User: This site on CheY, a chemotaxis response regulator from Chitinophagaceae, mixes hydrophobic side chains with amides and charges across helices and loops. How can a nanobody cover the greasy parts while satisfying the polar groups around them?

Target sequence: MTGFSGRYVLLAEDDIDDQEFLIEALHELDPELNVHVADSGEKAIEYLSSVTVTSFPSLIILDYNLPKINGQQILSYLKNDERYDGVTKLVWSTSNAPHYVQCCLQEGAKAYLVKPTDLGGIKKVAATMLAYCSS

Starting nanobody: QVQLQESGGGLVQPGGSLRLSCAASGSTISNYLVGWYRQAPGKQREPVAISTSDGSTFYAEPVKGRFTISRDNAQNKVYLQMNSLKPEDTAVYYCWLISSDGAEQSWGQGTQVTVSS

Reply: Each trial probes that by substituting binder residues in the incumbent, the best design so far. The structures and binding changes all reflect a model's assessment of each interface, not measurements. Numbering runs sequentially along each chain, without an antibody scheme.

User: In the starting binder, I50 rests on target I45 and Y77, while L33 grazes target I69 and Q73. D54 forms a salt bridge with target K68 near the like-charged E42, and D101 skims target N70. Does L33→I + I50→L + D54→E + D101→N weaken or strengthen the association?

Reply: It greatly weakens the predicted association, and no reliable pose emerges. Even conservative substitutions change branching or charge, but none can be blamed individually here.

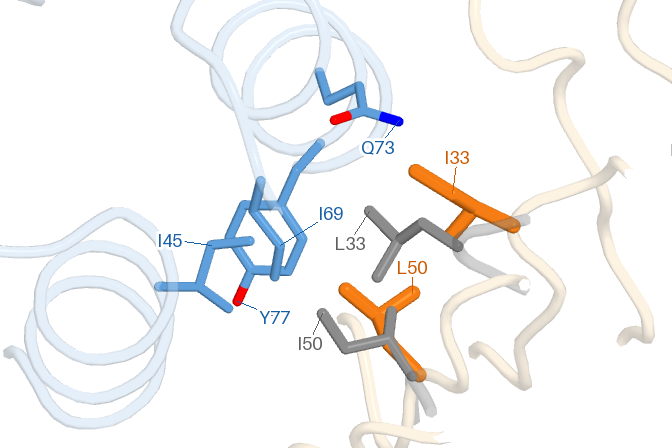
I50→L and L33→I beside target I45, I69, Q73 and Y77, with old side chains gray, new ones orange and target residues blue. Dashes in these pictures mark polar contacts in a single prediction; the description keeps to bonds found in a majority of the models.

User: Binder F58 lies against target E42, I45 and E46. More lightly, L33 meets target I69 and Q73, Y59 meets S49, and I98 meets Q73 and S76. Explain what L33→F + F58→H + Y59→R + I98→V does to binding.

Reply: It impairs predicted binding. The pose is uncertain, though the more polar histidine may cover target I45 less well than phenylalanine.

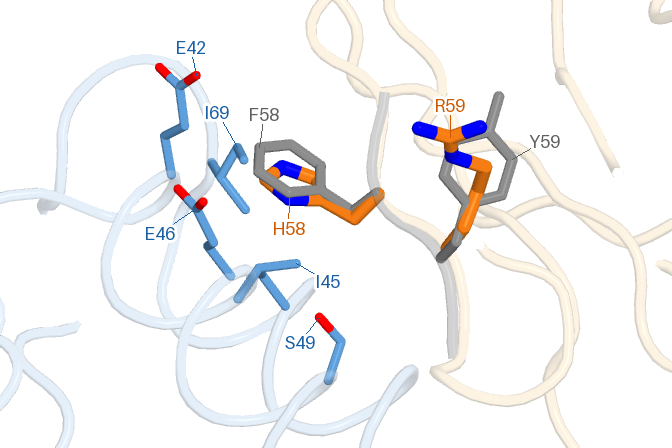
F58→H and Y59→R near target E42, I45, E46 and S49.

User: Binder S56 hydrogen-bonds to target E42, and the S100 backbone to target N70. D54 pairs with target K68, and I98 brushes Q73 and S76. Is binding better after D54→E + S56→N + I98→V + S100→P, or not?

Reply: No, it's predicted to be worse, so the starting design stays. Asparagine might disrupt serine's hydrogen bond, but there is no dependable structure to check.

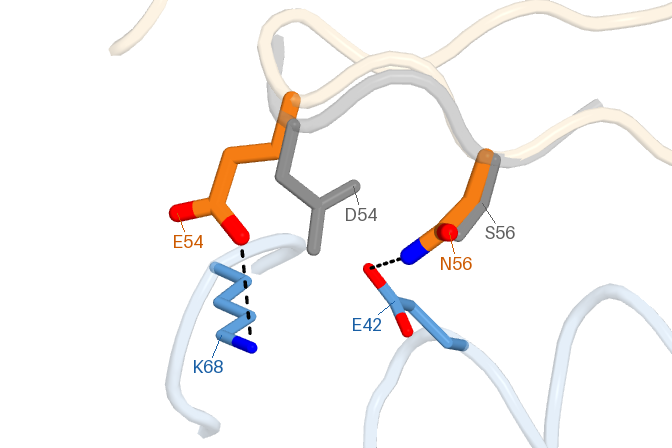
D54→E and S56→N beside target E42 and K68.

User: Binder Y32, A103 and E104 have no consistent target contact, while D54 has its bridge to target K68. Is Y32→F + D54→E + A103→K + E104→D an upgrade?

Reply: Yes, a predicted upgrade, and all four substitutions enter the incumbent. E54 keeps the bridge and also presses against target K68, though it remains near E42. Binder K103 grazes target H99, and binder W96 gains contact with target S76. Glutamate's extra reach may suit the lysine, but this trial doesn't isolate it.

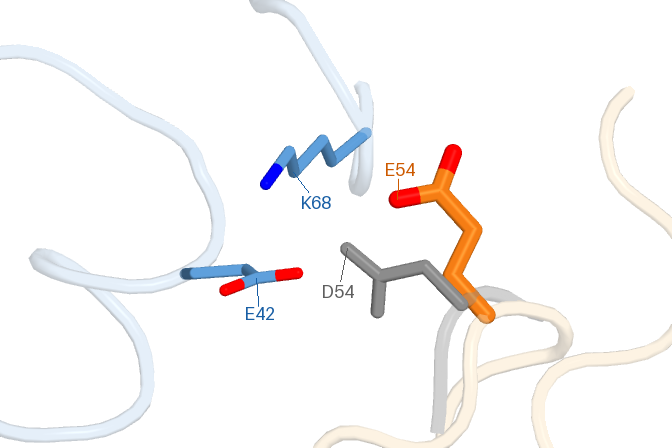
D54→E with target E42 and K68.

User: Binder I50 covers target I45 and Y77, F58 covers E42, I45 and E46, and W96 covers S76 and Y77. G102 just reaches target Q72. Could I50→V + F58→L + W96→L + G102→P boost binding?

Reply: No, it is expected to reduce binding sharply, with no convincing pose. Shrinking three packing residues together plausibly leaves the hydrophobic patch poorly covered, and proline may also distort CDR3.

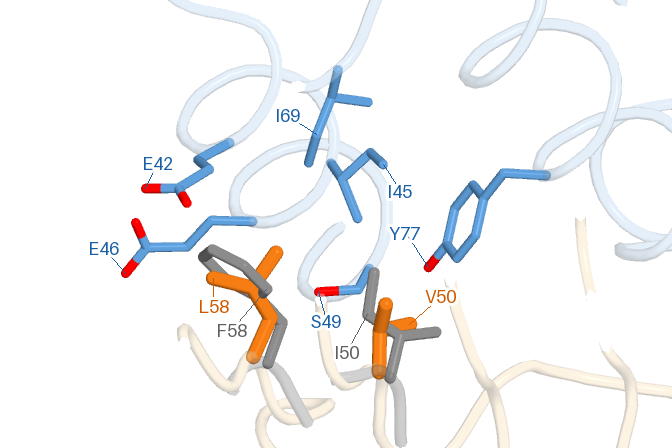
F58→L and I50→V facing target E42, I45, E46 and Y77.

User: Binder T52 sits against target I69, I98 lightly touches target Q73 and S76, and the S100 backbone bonds to target N70. Is T52→P + I98→V + S100→P likely to hurt the interaction?

Reply: No, it's predicted to help, and all three carry forward. The prolines preserve the earlier contacts, while V98 settles against target Q73 and S76 and hydrogen-bonds to Q73 through its backbone. Binder L33 gains packing with target Q73, and F58 with target S49. In the framework, Q44 gains a hydrogen bond to target E82, while bonds to the target backbone at Y77 and E82 disappear.

The prolines may stiffen the loops in a useful shape. I98→V and S100→P also appear in the losing trial with S56→N, so the accompanying substitutions seem to matter.

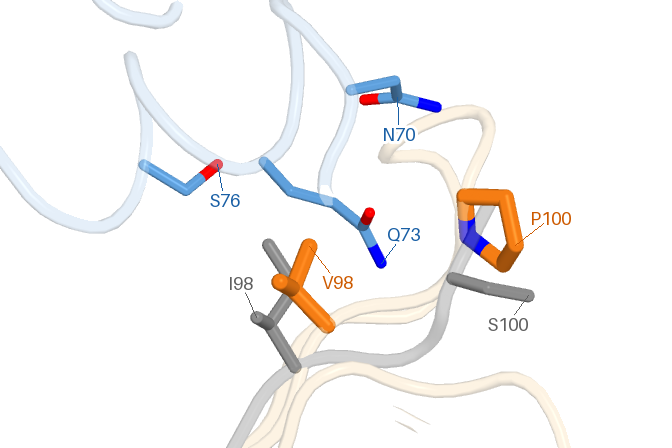
S100→P and I98→V beside target N70, Q73 and S76.

User: Binder P100 now makes the backbone bond to target N70, while G55 skims target E42 and G102 skims Q72. Does G55→S + P100→E + G102→D weaken or strengthen the association?

Reply: It weakens it severely in the prediction, leaving the placement unresolved. Replacing two glycines and a proline may alter the loops' preferred shapes, quite apart from adding negative charge.

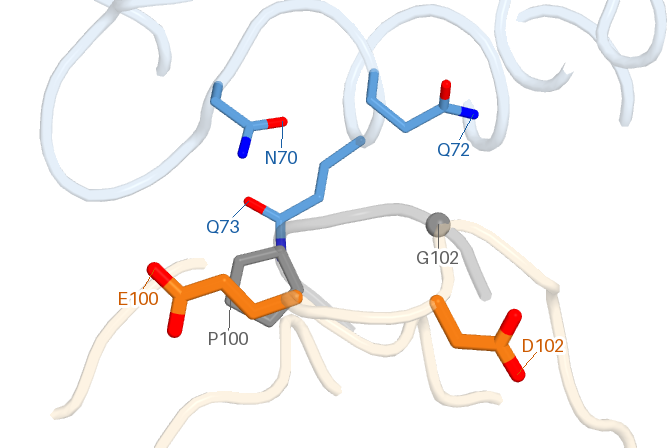
P100→E and G102→D laid onto the incumbent's pose, near target N70, Q72 and Q73.

User: Binder L33 nestles against target I69 and Q73, S99 grazes Q73, and K103 leans on target H99. Explain what L33→F + S99→A + K103→Q does to binding.

Reply: It badly impairs modelled binding and gives no trustworthy complex. Both trials containing L33→F lose, so the ring may be too bulky, although neither tests it alone.

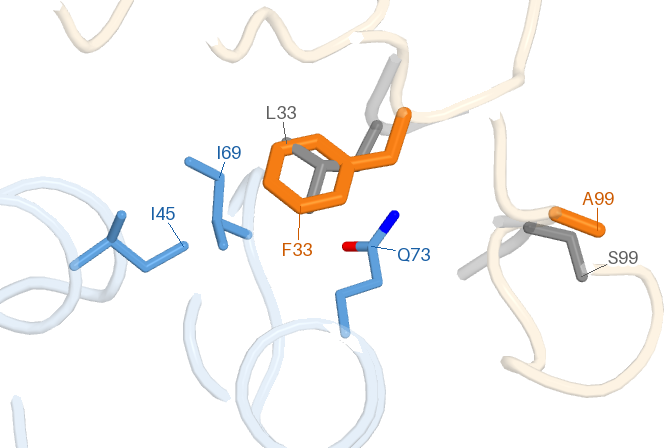
L33→F and S99→A with target I45, I69 and Q73.

User: Binder W96 lies across target S76 and Y77, and P100 bonds to target N70. N31 and G102 brush target Q73 and Q72, respectively. Is binding better after N31→L + W96→L + P100→M + G102→Y, or not?

Reply: No, it's computed to be far worse, without a settled pose. Losing tryptophan's broad face or crowding CDR3 with tyrosine could each contribute.

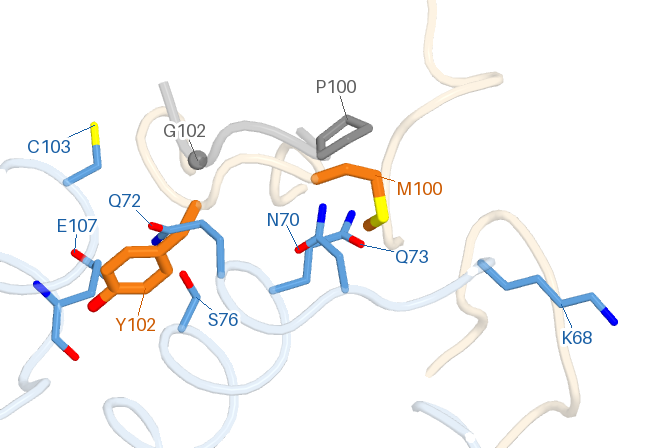
G102→Y and P100→M overlaid on the incumbent's pose, near target N70, Q72, Q73 and E107.

User: Binder S53 makes only glancing contact with target K68. Is S53→W an upgrade?

Reply: No, a predicted downgrade. W53 finds no lasting partner on the target, so the large ring apparently adds hydrophobic surface without useful packing. The contacts explain little beyond that.

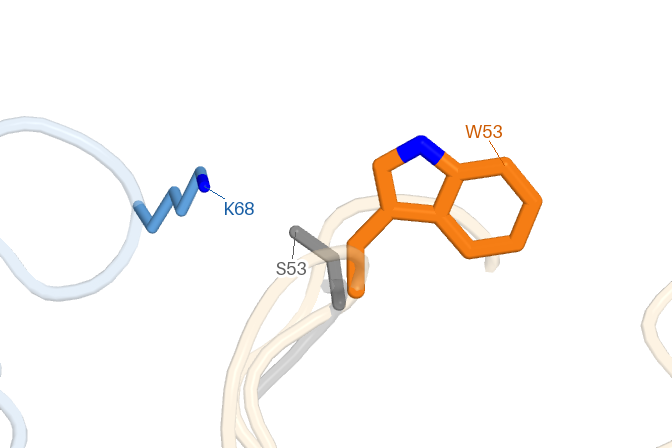
S53→W shown with target K68.

User: Binder G102 only skims target Q72. Could G102→L boost binding?

Reply: No, predicted binding falls steeply, and the pose becomes unreliable. This single substitution shows that a faint contact can still mark a sensitive position. Glycine may permit a turn or close approach that side chains obstruct, which also fits the losing trials with proline, aspartate and tyrosine here.

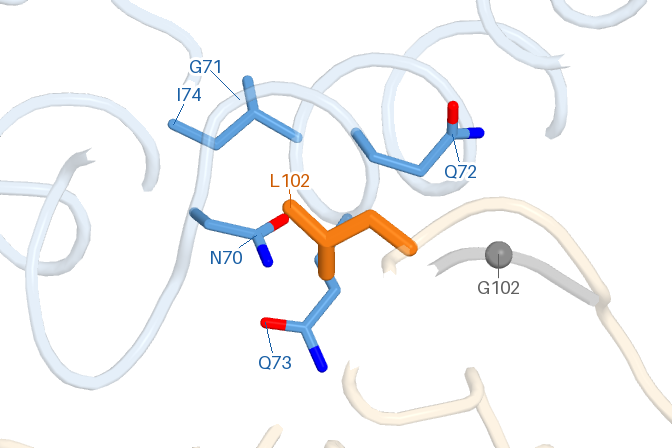
G102→L placed on the incumbent's pose, beside target N70, G71, Q72 and Q73.

User: Binder L33 contacts target I69 and Q73, F58 rests on target S49, and Q105 hydrogen-bonds to target E107. D101 grazes target Y64, Q72 and C103. Is L33→N + F58→Y + D101→W + Q105→R likely to hurt the interaction?

Reply: Yes, it's expected to hurt considerably. With no credible pose, lost hydrophobic contact at 33 and excess bulk at 101 remain only possible explanations.

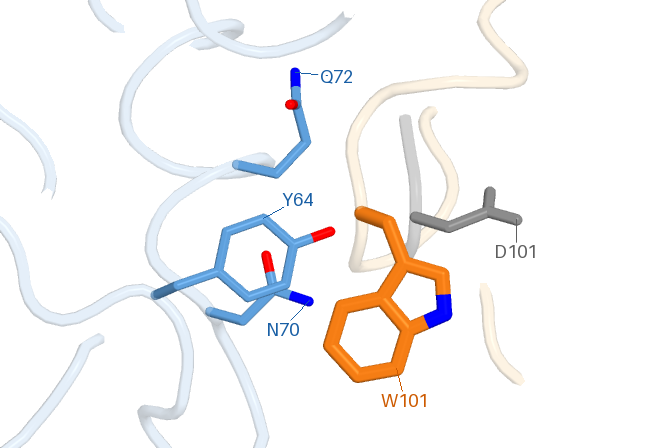
D101→W laid onto the incumbent's pose, near target Y64, N70 and Q72.

User: Binder F58 still meets target S49, P100 bonds to target N70, and D101 skims target Y64, Q72 and C103. Does F58→Y + P100→R + D101→G weaken or strengthen the association?

Reply: It markedly weakens the modelled association, and the new contacts are unclear. Removing proline and adding glycine next door could make CDR3 too flexible.

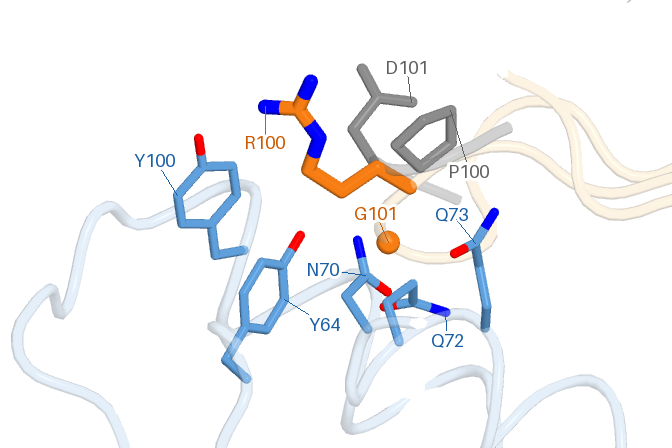
P100→R and D101→G overlaid on the incumbent's pose, with target Y64, N70, Q72 and Q73.

User: Binder P52 sits on target I69, S56 brushes target E42, and P100 holds its backbone bond to target N70. Explain what P52→I + S56→Y + P100→T does to binding.

Reply: It strongly impairs predicted binding, with no clear docking arrangement. Losing both prolines may loosen the loops, though the larger residue at 56 is another candidate.

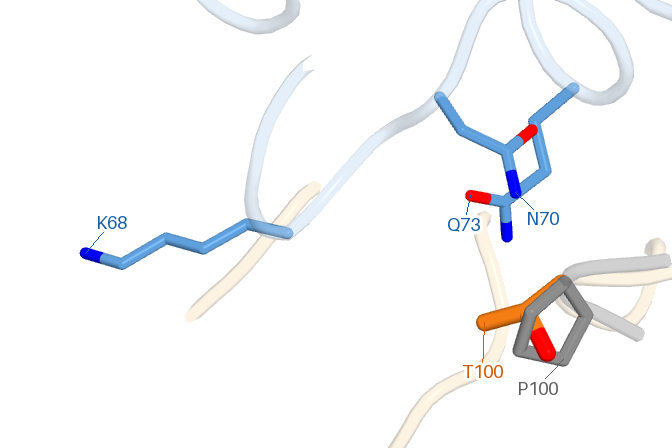
P100→T beside target K68, N70 and Q73.

User: Binder Q105 hydrogen-bonds to target E107. Is binding better after Q105→K, or not?

Reply: Better, yes, according to the prediction, and K105 joins the incumbent. It forms a salt bridge with target E107. Elsewhere, binder I50 gains packing with target I45 and W96 with target N80, while Q44 lets go of target E82.

Charge pairing is the likely reason for the gain. Arginine is also positive, but its losing trial includes three other substitutions that could mask any benefit.

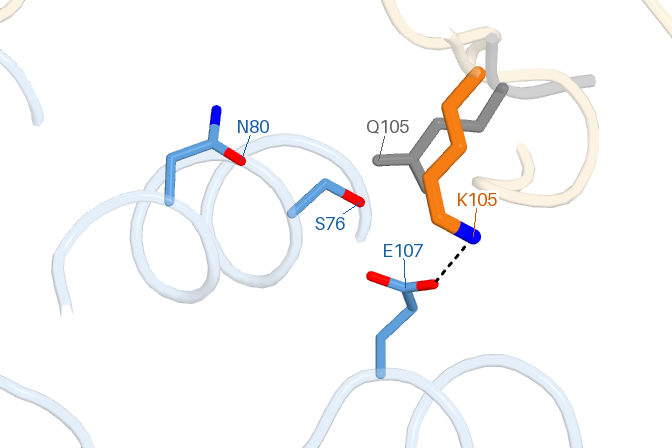
Q105→K with target S76, N80 and E107.

User: Binder L33 lies against target I69 and Q73, S99 grazes Q73, and G102 brushes target Q72 and S76. Is L33→R + S99→D + G102→N an upgrade?

Reply: No, a large predicted downgrade, with no dependable pose. Putting a charge beside target I69 may be costly, and the sensitive glycine is again removed.

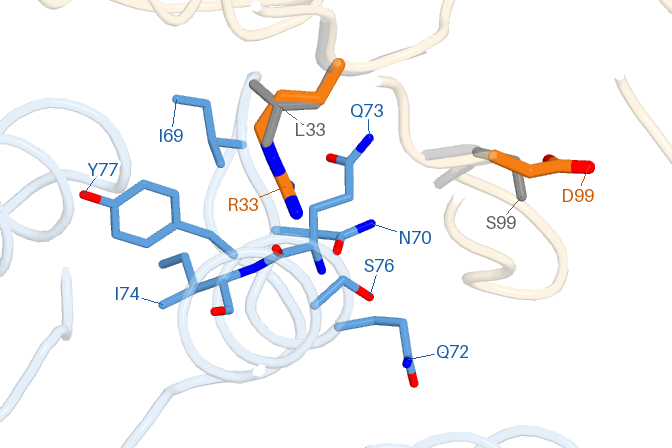
L33→R and S99→D placed on the incumbent's pose, near target I69, N70, Q73 and Y77.

User: Binder P52 presses on target K68 and I69, and P100 bonds to target N70. E54 now only skims target E42 and K68, and S99 skims Q73. Could P52→V + E54→A + S99→Y + P100→Q boost binding?

Reply: No, computed binding drops heavily. The placement is too uncertain to explain why, though losing both prolines again suggests a role for loop shape.

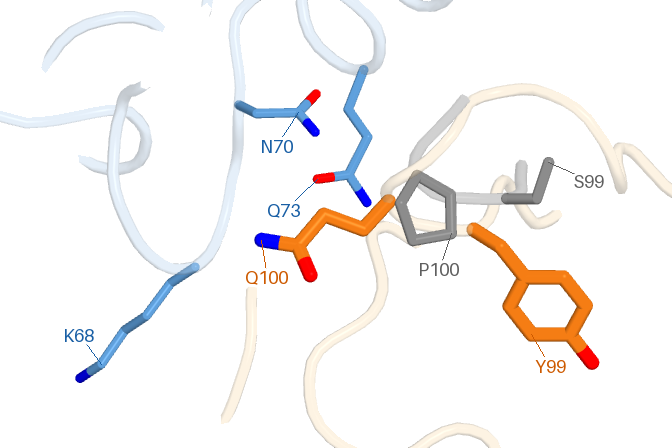
P100→Q and S99→Y near target K68, N70 and Q73.

User: Binder F58 covers target I45, E46 and S49. V98 sits against target Q73 and S76, with its backbone bonded to Q73. G55 brushes target E42 and K68, and S99 brushes Q73. Is G55→S + F58→I + V98→A + S99→H likely to hurt the interaction?

Reply: Yes, it's predicted to hurt greatly, so the incumbent stands. I58 touches the same partners, S55 grazes target E42, and H99 grazes Q73. A98 keeps the backbone bond but loses valine's packing. Binder L33 also loses packing with target I69, I50 with target I45, and Y37 loses its hydrogen bond to target N80. New hydrogen bonds from binder N31, Q44 and S53 apparently cannot make up for the looser fit.

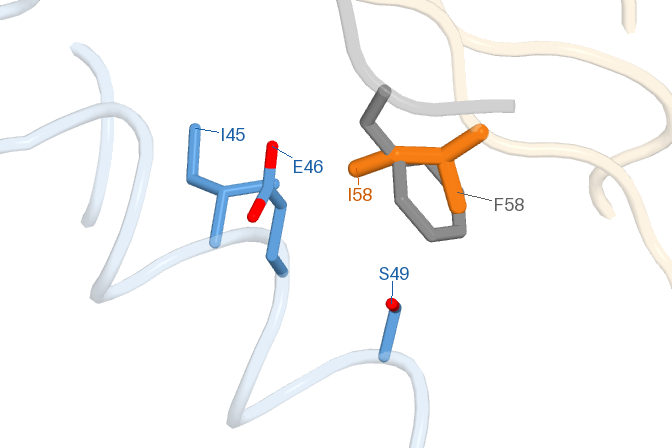
F58→I facing target I45, E46 and S49.

User: Which design is best overall?

Reply: The incumbent carrying Y32→F + T52→P + D54→E + I98→V + S100→P + A103→K + E104→D + Q105→K. It is predicted to bind far better than the start, with a confidently modelled interface.

Final sequence: QVQLQESGGGLVQPGGSLRLSCAASGSTISNFLVGWYRQAPGKQREPVAISPSEGSTFYAEPVKGRFTISRDNAQNKVYLQMNSLKPEDTAVYYCWLVSPDGKDKSWGQGTQVTVSS

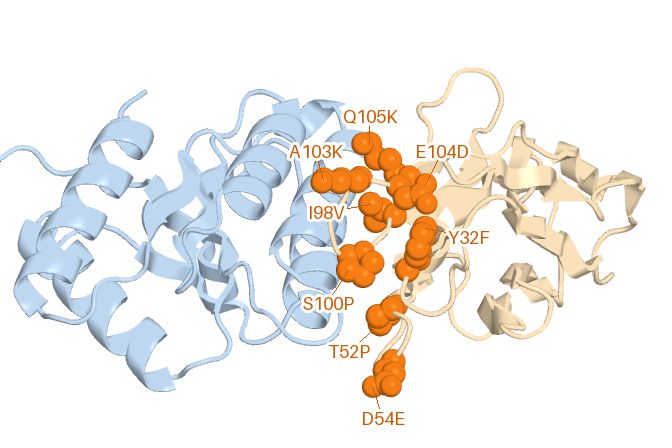
The whole final complex, with the target pale blue, the binder pale orange and side chains that differ from the start as orange spheres.

User: What does this target want from a binder?

Reply: The predictions favor closely fitted hydrophobic coverage. Aliphatic binder residues supply part of it, with L33 on target I69 and Q73, and I50 on target I45 and Y77. Aromatics supply broader faces, with F58 on target I45, E46 and S49, and W96 on target S76, Y77 and N80. Framework Y37 and W107 also meet target N80, and Y37 hydrogen-bonds to it.

In the binder's loops, they favor compact side chains: P52 against target K68 and I69, S56 against target E42, and V98 against target Q73 and S76. The backbones of V98 and P100 hydrogen-bond to target Q73 and N70. At the edge, they favor lysine at binder 105 opposite target E107, the only gain traced to a single substitution.

The predictions argue most directly against bulk at binder G102 and S53. Less certainly, because those substitutions come in groups, they disfavor removing the prolines, shrinking the packing residues, or making binder 33 aromatic or polar.